User: The target is a lectin from Hydnum rufescens UP504: MSLPPPSTGIATSVAGIPDNGLTPTPPQTRLAFLSSADRDIAHLRPITIPEGTRINVAFNGGTWTKPDGTLLANIVPNVGGEQGYQDHTGILNMNIKYTVQFVEDNKWGYVQGKGVADGDGVTKLFITLESDSVAAKGLTGQTIYAPGHFQNELIVATNWVFVVST

The starting minibinder is: MSEKEKKFIQLMLELMQIFMEYPNEDGTHSLEEIFILIKSGHKLTKIFNKYKDDPKKLDEEVEKLKAELRKELEEAQAQ

This is the structural model for those sequences.
């Protein structure tokens, strides 16, 4: 062979070059639950500045529902919500914080989320969870991707909640 | 919440239940399968917004969507 493959440990691959141990293991993902948040959209509490608008929307409640249809947790009303920012592009930059109570042991969870929503109500949200509930095992300390849907004519926002682990 | 909102949540739950019929051996899903579900949720949102006041048409379009979701998941697992 007159030309060696790239020997610098560079991750760029050419077809047929063996993996030199730099390829990460693909993440494993599982669908953990459906989140439905009841948003107080009658009261946006806007702050409008020349660059855009901050909204301050409370959550009136909601649920986390496992794939088998059973209730995982309730969203605690009026503790948290969304303080998103919409600039002149029309994209909503979401900033979400709220509390849940797990039905299994009545313990609490603290949820933080950041992401974006477009004009069609499609949301791309990443969250973290802090909790000492037995039901939160496998959710805490994980990367959680929560793609979802906000409906302009409905007060509910829904999110598929996936746990991504390696 | 309204009856329409409860219906939308129920339809999202039904898509989730279909998705869970196609797990890998370890109960996880591939990225391809996850994107298939996400796309189905986007399609459901558009169908619901268009037909929420026409229950017969809504049901027809949802059944088409569910059949499409099953087909795409079957194809993704057959790779």

Where do they meet?

Model: Two binder helices lie across the target's strands and neighbouring loops, covering target L31, L34, L154, V156, W160 and F162. The loop between the helices runs beside target Q28 and T29. All structures and outcomes here are computed, with no experimental confirmation.

User: Binder N49, in helix 2, hydrogen-bonds to target Q151. Does N49S weaken the interaction?

Model: No, it is predicted to tighten, and this design becomes the running best. Serine only grazes target Q151 and E153, while the backbone of binder T45 bonds to Q151. Binder T28 also replaces D26 in bonding to target Q28. The shorter side chain may let helix 2 settle better.

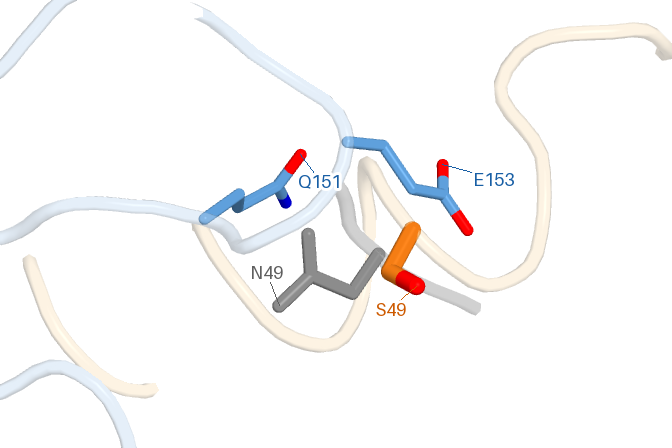
N49S beside target Q151 and E153, with the old side chain gray, the new one orange and target residues blue. Throughout, dashed lines are the polar contacts of just the one model drawn; the text counts only contacts that most of the models share.

User: Binder M12, in helix 1, rests against target H149 and W160. Would M12R bind any differently from the running best?

Model: No, essentially no differently in the prediction, so M12 stays. Arginine touches target L34 and W160 and hydrogen-bonds to T158 and, through backbone, W160. Those bonds may just offset the cost of burying a charge.

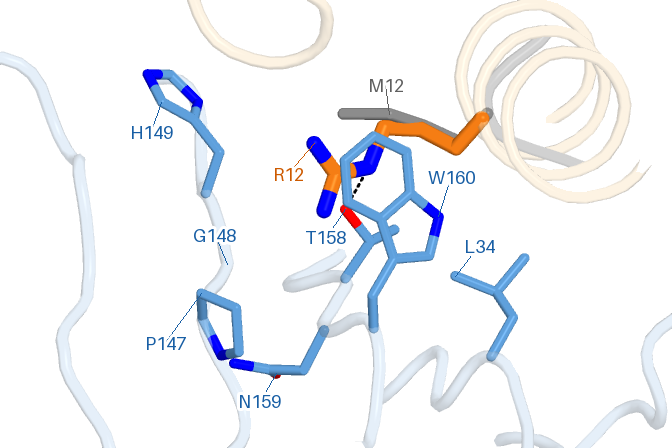
M12R among target L34, H149, T158 and W160.

User: Binder L37, in helix 2, sits on target W160. Suppose L37Y were introduced. What would happen to binding?

Model: It would probably weaken greatly. Tyrosine reaches target L31 and F162 as well as W160, but binder H29 loses a backbone hydrogen bond to target T29. The ring may be too bulky here.

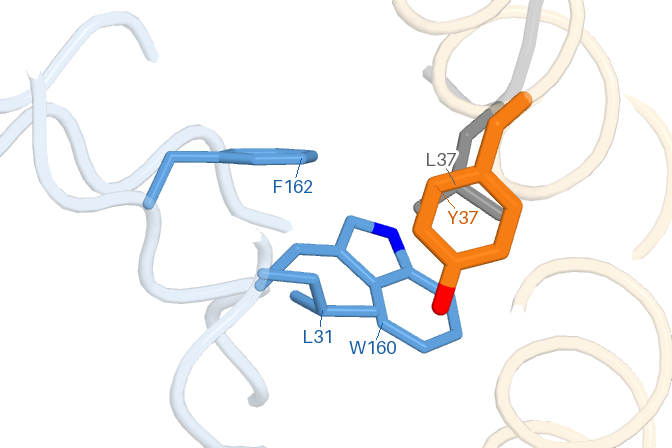
L37Y with target L31, W160 and F162.

User: Binder M16, in helix 1, nestles among target L31, F33, L34, P67 and W160. Does M16W weaken the interaction?

Model: Yes, the predicted loss is large. Tryptophan adds target A32 and K66, but binder M20 loses target L31 and P67. A rigid ring seems to crowd a space that flexible methionine fits.

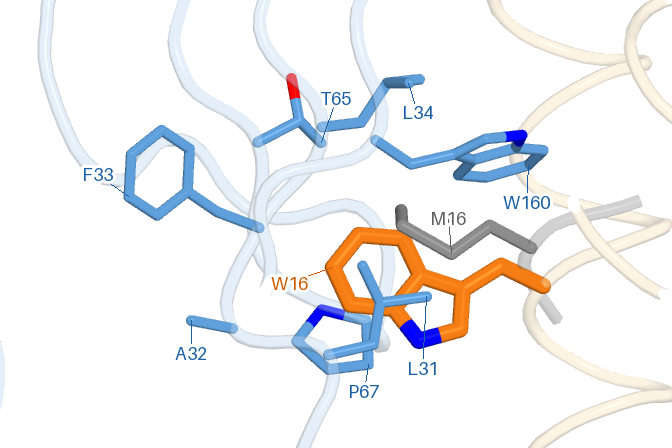
M16W among target L31, F33, L34, P67 and W160.

User: Binder F8, in helix 1, leans on target L154. Would F8Y bind any differently?

Model: Yes, more strongly by prediction, so F8Y joins N49S in the running best. Tyrosine keeps target L154 and adds V156, and binder M12 gains target T158. Snugger packing may outweigh the hydrogen bond lost between binder E5 and the backbone of target I155.

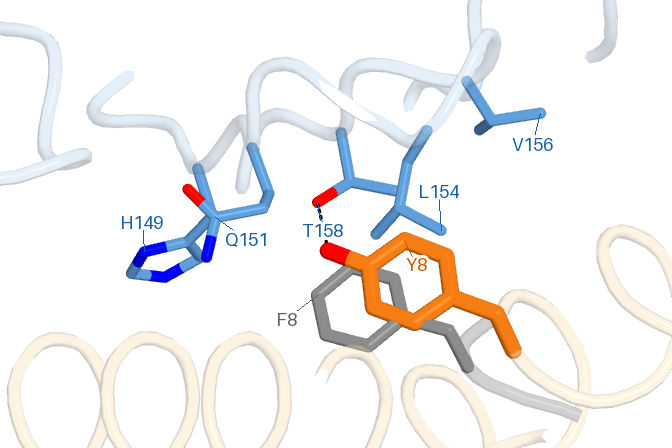
F8Y near target L154, V156 and T158.

User: With Y8 present, binder M12 touches target H149, T158 and W160. Suppose M12R were introduced now. What would happen?

Model: Binding is expected to weaken, so M12 stays. Arginine makes the same contacts as before, while binder L13 loses target L34 and binder H42 loses its bond to target D120. Perhaps methionine fits better beside Y8, leaving more to lose.

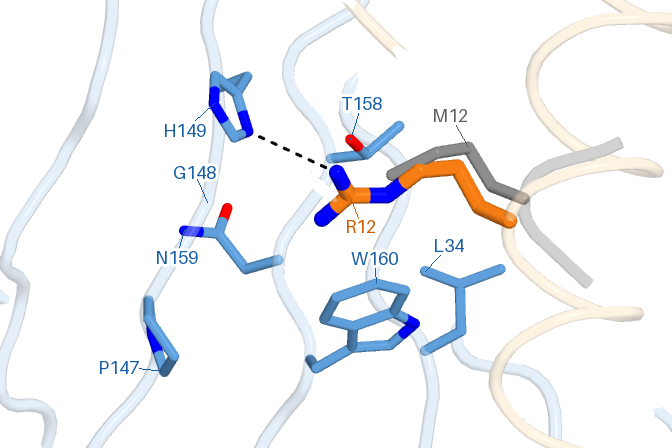
M12R with target L34, H149, T158 and W160.

User: Binder L13, in helix 1, contacts target L34 and T65. Does L13V weaken the interaction?

Model: No, the modelled interaction is essentially unaffected, and L13 is kept. Valine reaches only target T65, but binder M12 picks up target L34, which may compensate.

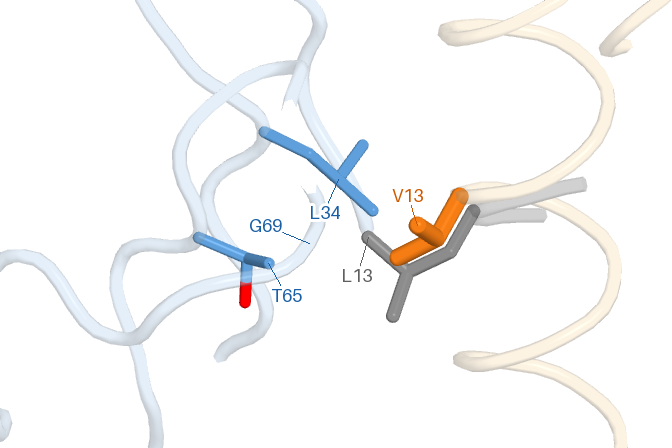
L13V near target L34, T65 and G69.

User: Binder D26, in the loop, now just brushes target Q28. Would D26T bind any differently?

Model: No, predicted binding is much the same, and D26 stays. Threonine also only skims target Q28, suggesting that neither side chain contributes much.

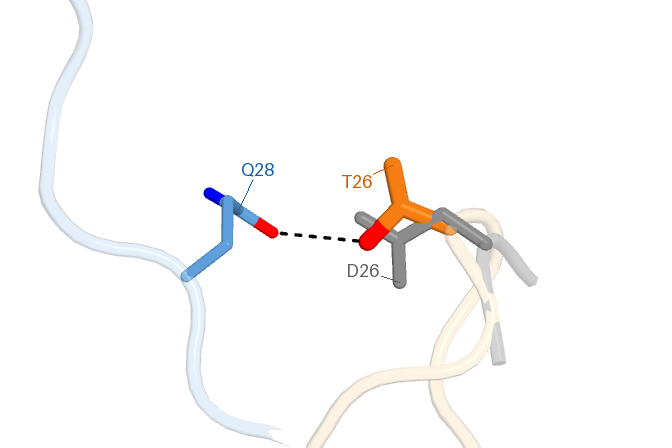
D26T beside target Q28.

User: Binder H42, in helix 2, touches target D120 and V122 and hydrogen-bonds to the D120 backbone. Suppose it became phenylalanine. What would H42F do?

Model: It would probably weaken binding. Phenylalanine keeps both neighbours, and a backbone bond to target H149 appears, but its ring cannot hydrogen-bond to target D120. Histidine's polarity may suit this loop better.

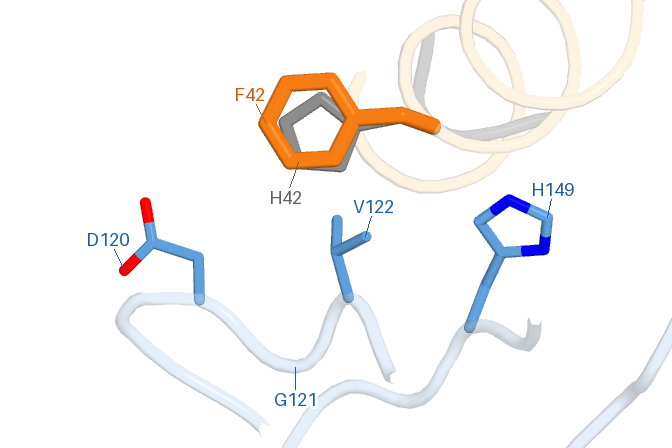
H42F with target D120, G121, V122 and H149.

User: Binder T28, in the loop, lies against target Q28 and T29, hydrogen-bonding to the former. Does T28E weaken the interaction?

Model: No, little change is predicted, and T28 remains. Glutamate gives up the hydrogen bond but reaches target R30, whose opposite charge may even the trade.

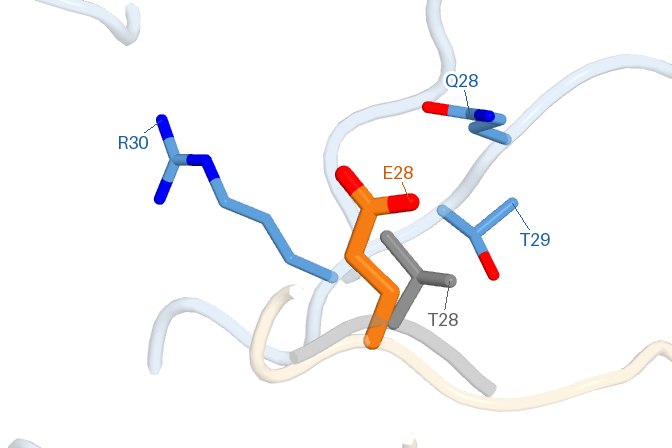
T28E alongside target Q28, T29 and R30.

User: Binder I9, in helix 1, meets target S36 and V156. Would I9H bind any differently from the running best?

Model: Yes, more weakly in the prediction. Histidine hydrogen-bonds to target S36 and touches L34, but leaves V156. The polar bond apparently fails to repay the lost hydrophobic contact.

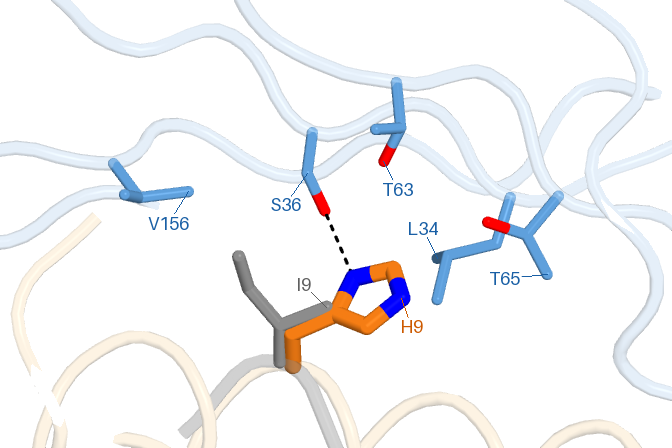
I9H near target L34, S36 and V156.

User: Suppose I9F replaced that same isoleucine against target S36 and V156. What would happen?

Model: Binding is expected to fall sharply, so I9 stays. Phenylalanine touches target L34 and S36 but also misses V156, and binder L13 loses target T65. Both rings fare worse, suggesting that isoleucine's compact, branched shape matters.

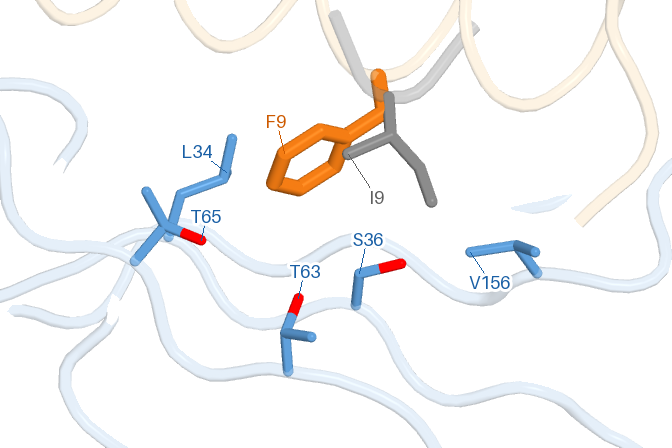
I9F near target L34, S36, T65 and V156.

User: Binder I34, in helix 2, contacts target T29 and F162. Does I34M weaken the interaction?

Model: No, the computed interaction tightens, and I34M is carried into the running best. Methionine keeps both contacts and extends to target Y145, while binder L31 meets target P27. Its longer, flexible chain probably fills this aromatic patch better.

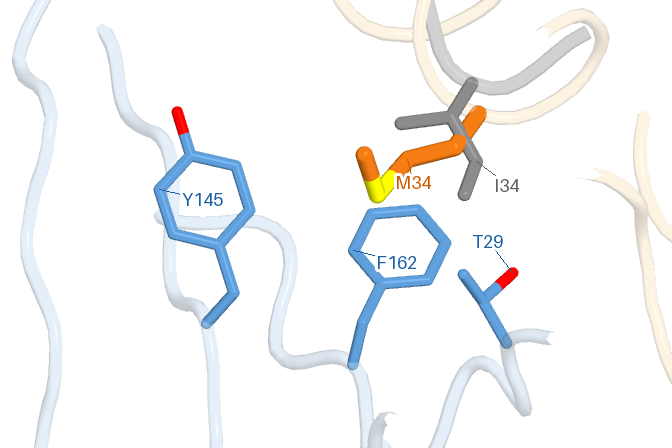
I34M with target T29, Y145 and F162.

User: Binder H29, in the loop, pairs backbone to backbone with target T29. Would H29R bind any differently?

Model: No, essentially no differently as modelled, and H29 stays. Some contacts elsewhere slip, but the pairing survives, presumably because it depends little on the side chain.

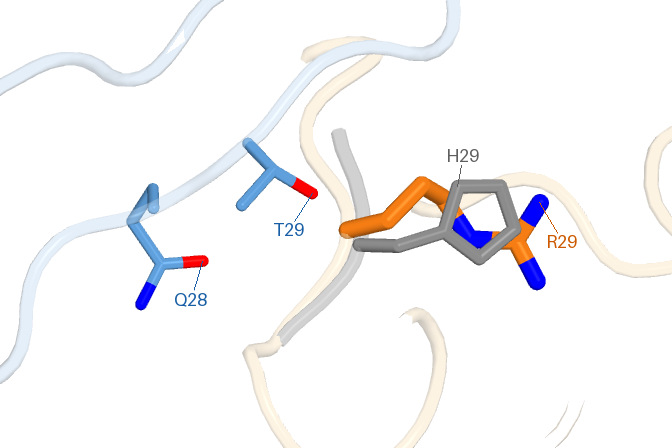
H29R beside target Q28 and T29.

User: Binder S30, also in the loop, scarcely reaches target Q28 and T29. Suppose S30D were introduced. What would happen to binding?

Model: Probably little change at all, so S30 remains. Aspartate merely grazes target T29, and the position seems too peripheral for the charge to matter.

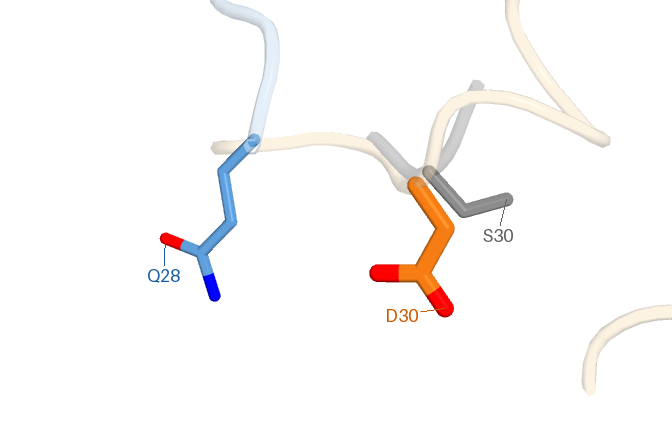
S30D near target Q28.

User: Binder L37 still rests on target W160. Does L37T weaken the interaction?

Model: Yes, severely, according to the prediction. Threonine still touches target W160, but binder Y8 loses a hydrogen bond it makes to target T158 in the running best, and binder M12 also leaves T158. A small polar residue probably covers the tryptophan poorly. Together with L37Y, this suggests a narrow size preference.

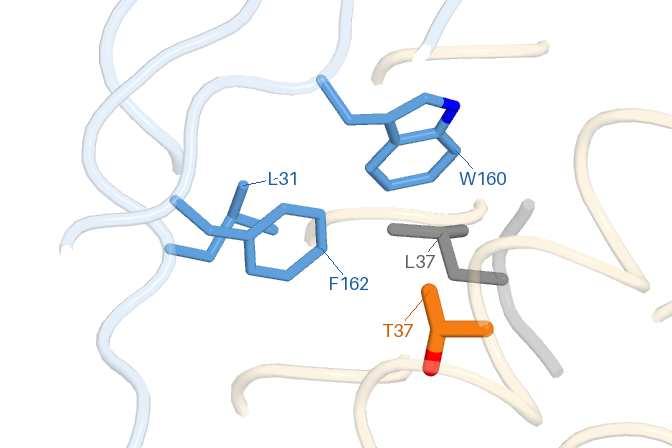
L37T with target L31, W160 and F162.

User: Binder G41, in helix 2, makes only glancing contact with target H149 and W160. Would G41S bind any differently?

Model: No, predicted binding is about level, and G41 stays. Serine touches and hydrogen-bonds to target W160, but binder Y8 loses its bond to target T158, and binder M12 loses target H149 and T158. Gains and losses may cancel.

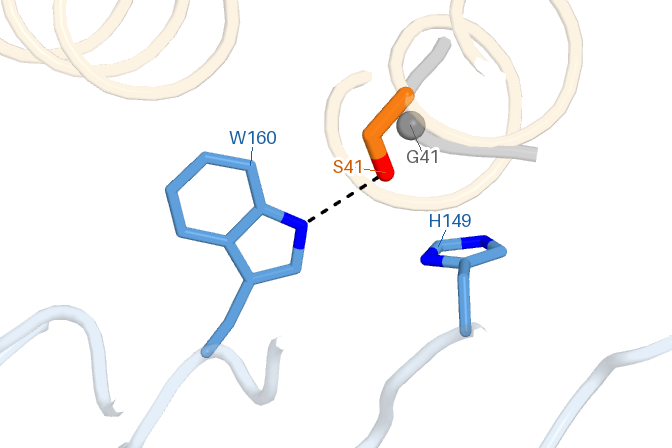
G41S beside target H149 and W160.

User: Binder K46, in helix 2, lightly brushes target D120. Suppose K46Y were introduced. What would happen?

Model: Little change in binding is expected, and K46 is kept. Tyrosine only skims target Q151, so the ring probably finds little surface to bury.

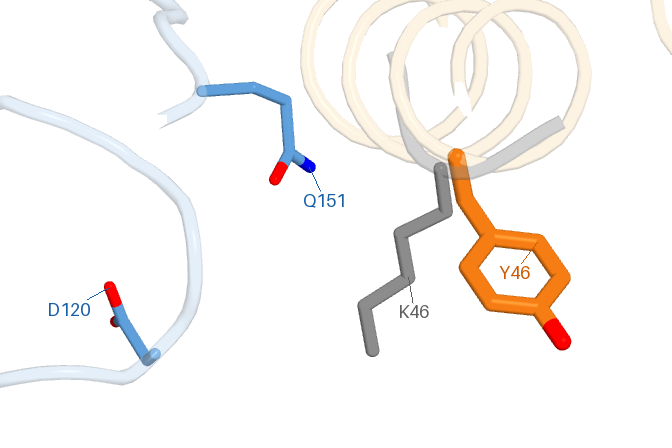
K46Y near target D120 and Q151.

User: Which design ranks best overall?

Model: F8Y+I34M+N49S, which is predicted to bind far better than the start. Its sequence is: MSEKEKKYIQLMLELMQIFMEYPNEDGTHSLEEMFILIKSGHKLTKIFSKYKDDPKKLDEEVEKLKAELRKELEEAQAQ

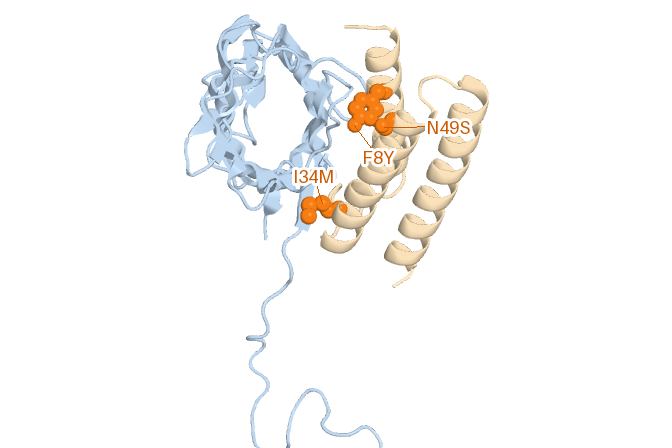
The whole final complex, with the target pale blue, the binder pale orange and the side chains of F8Y+I34M+N49S as orange spheres.

User: What does this target want from a binder?

Model: The predictions favor close-fitting, nonaromatic hydrophobic side chains at the centre: binder I9 against target S36 and V156, binder M16 among target L31, L34 and P67, and binder M12 and L37 on target W160.

Around that core, they favor tyrosine at binder position 8, beside target L154 and T158, and methionine at binder position 34, reaching target Y145 and F162. Further along helix 2, they prefer histidine to phenylalanine at 42 and serine to asparagine at 49. The binder loop holds target T29 through the backbone at position 29, and the edits tried at binder positions 13, 26, 28, 29, 30, 41 and 46 make little predicted difference.

The predictions argue against rings at binder positions 9, 16 and 37, a small polar residue at 37, and arginine at 12 alongside Y8. At these central positions, they appear to reward fit above added bulk or extra hydrogen bonds.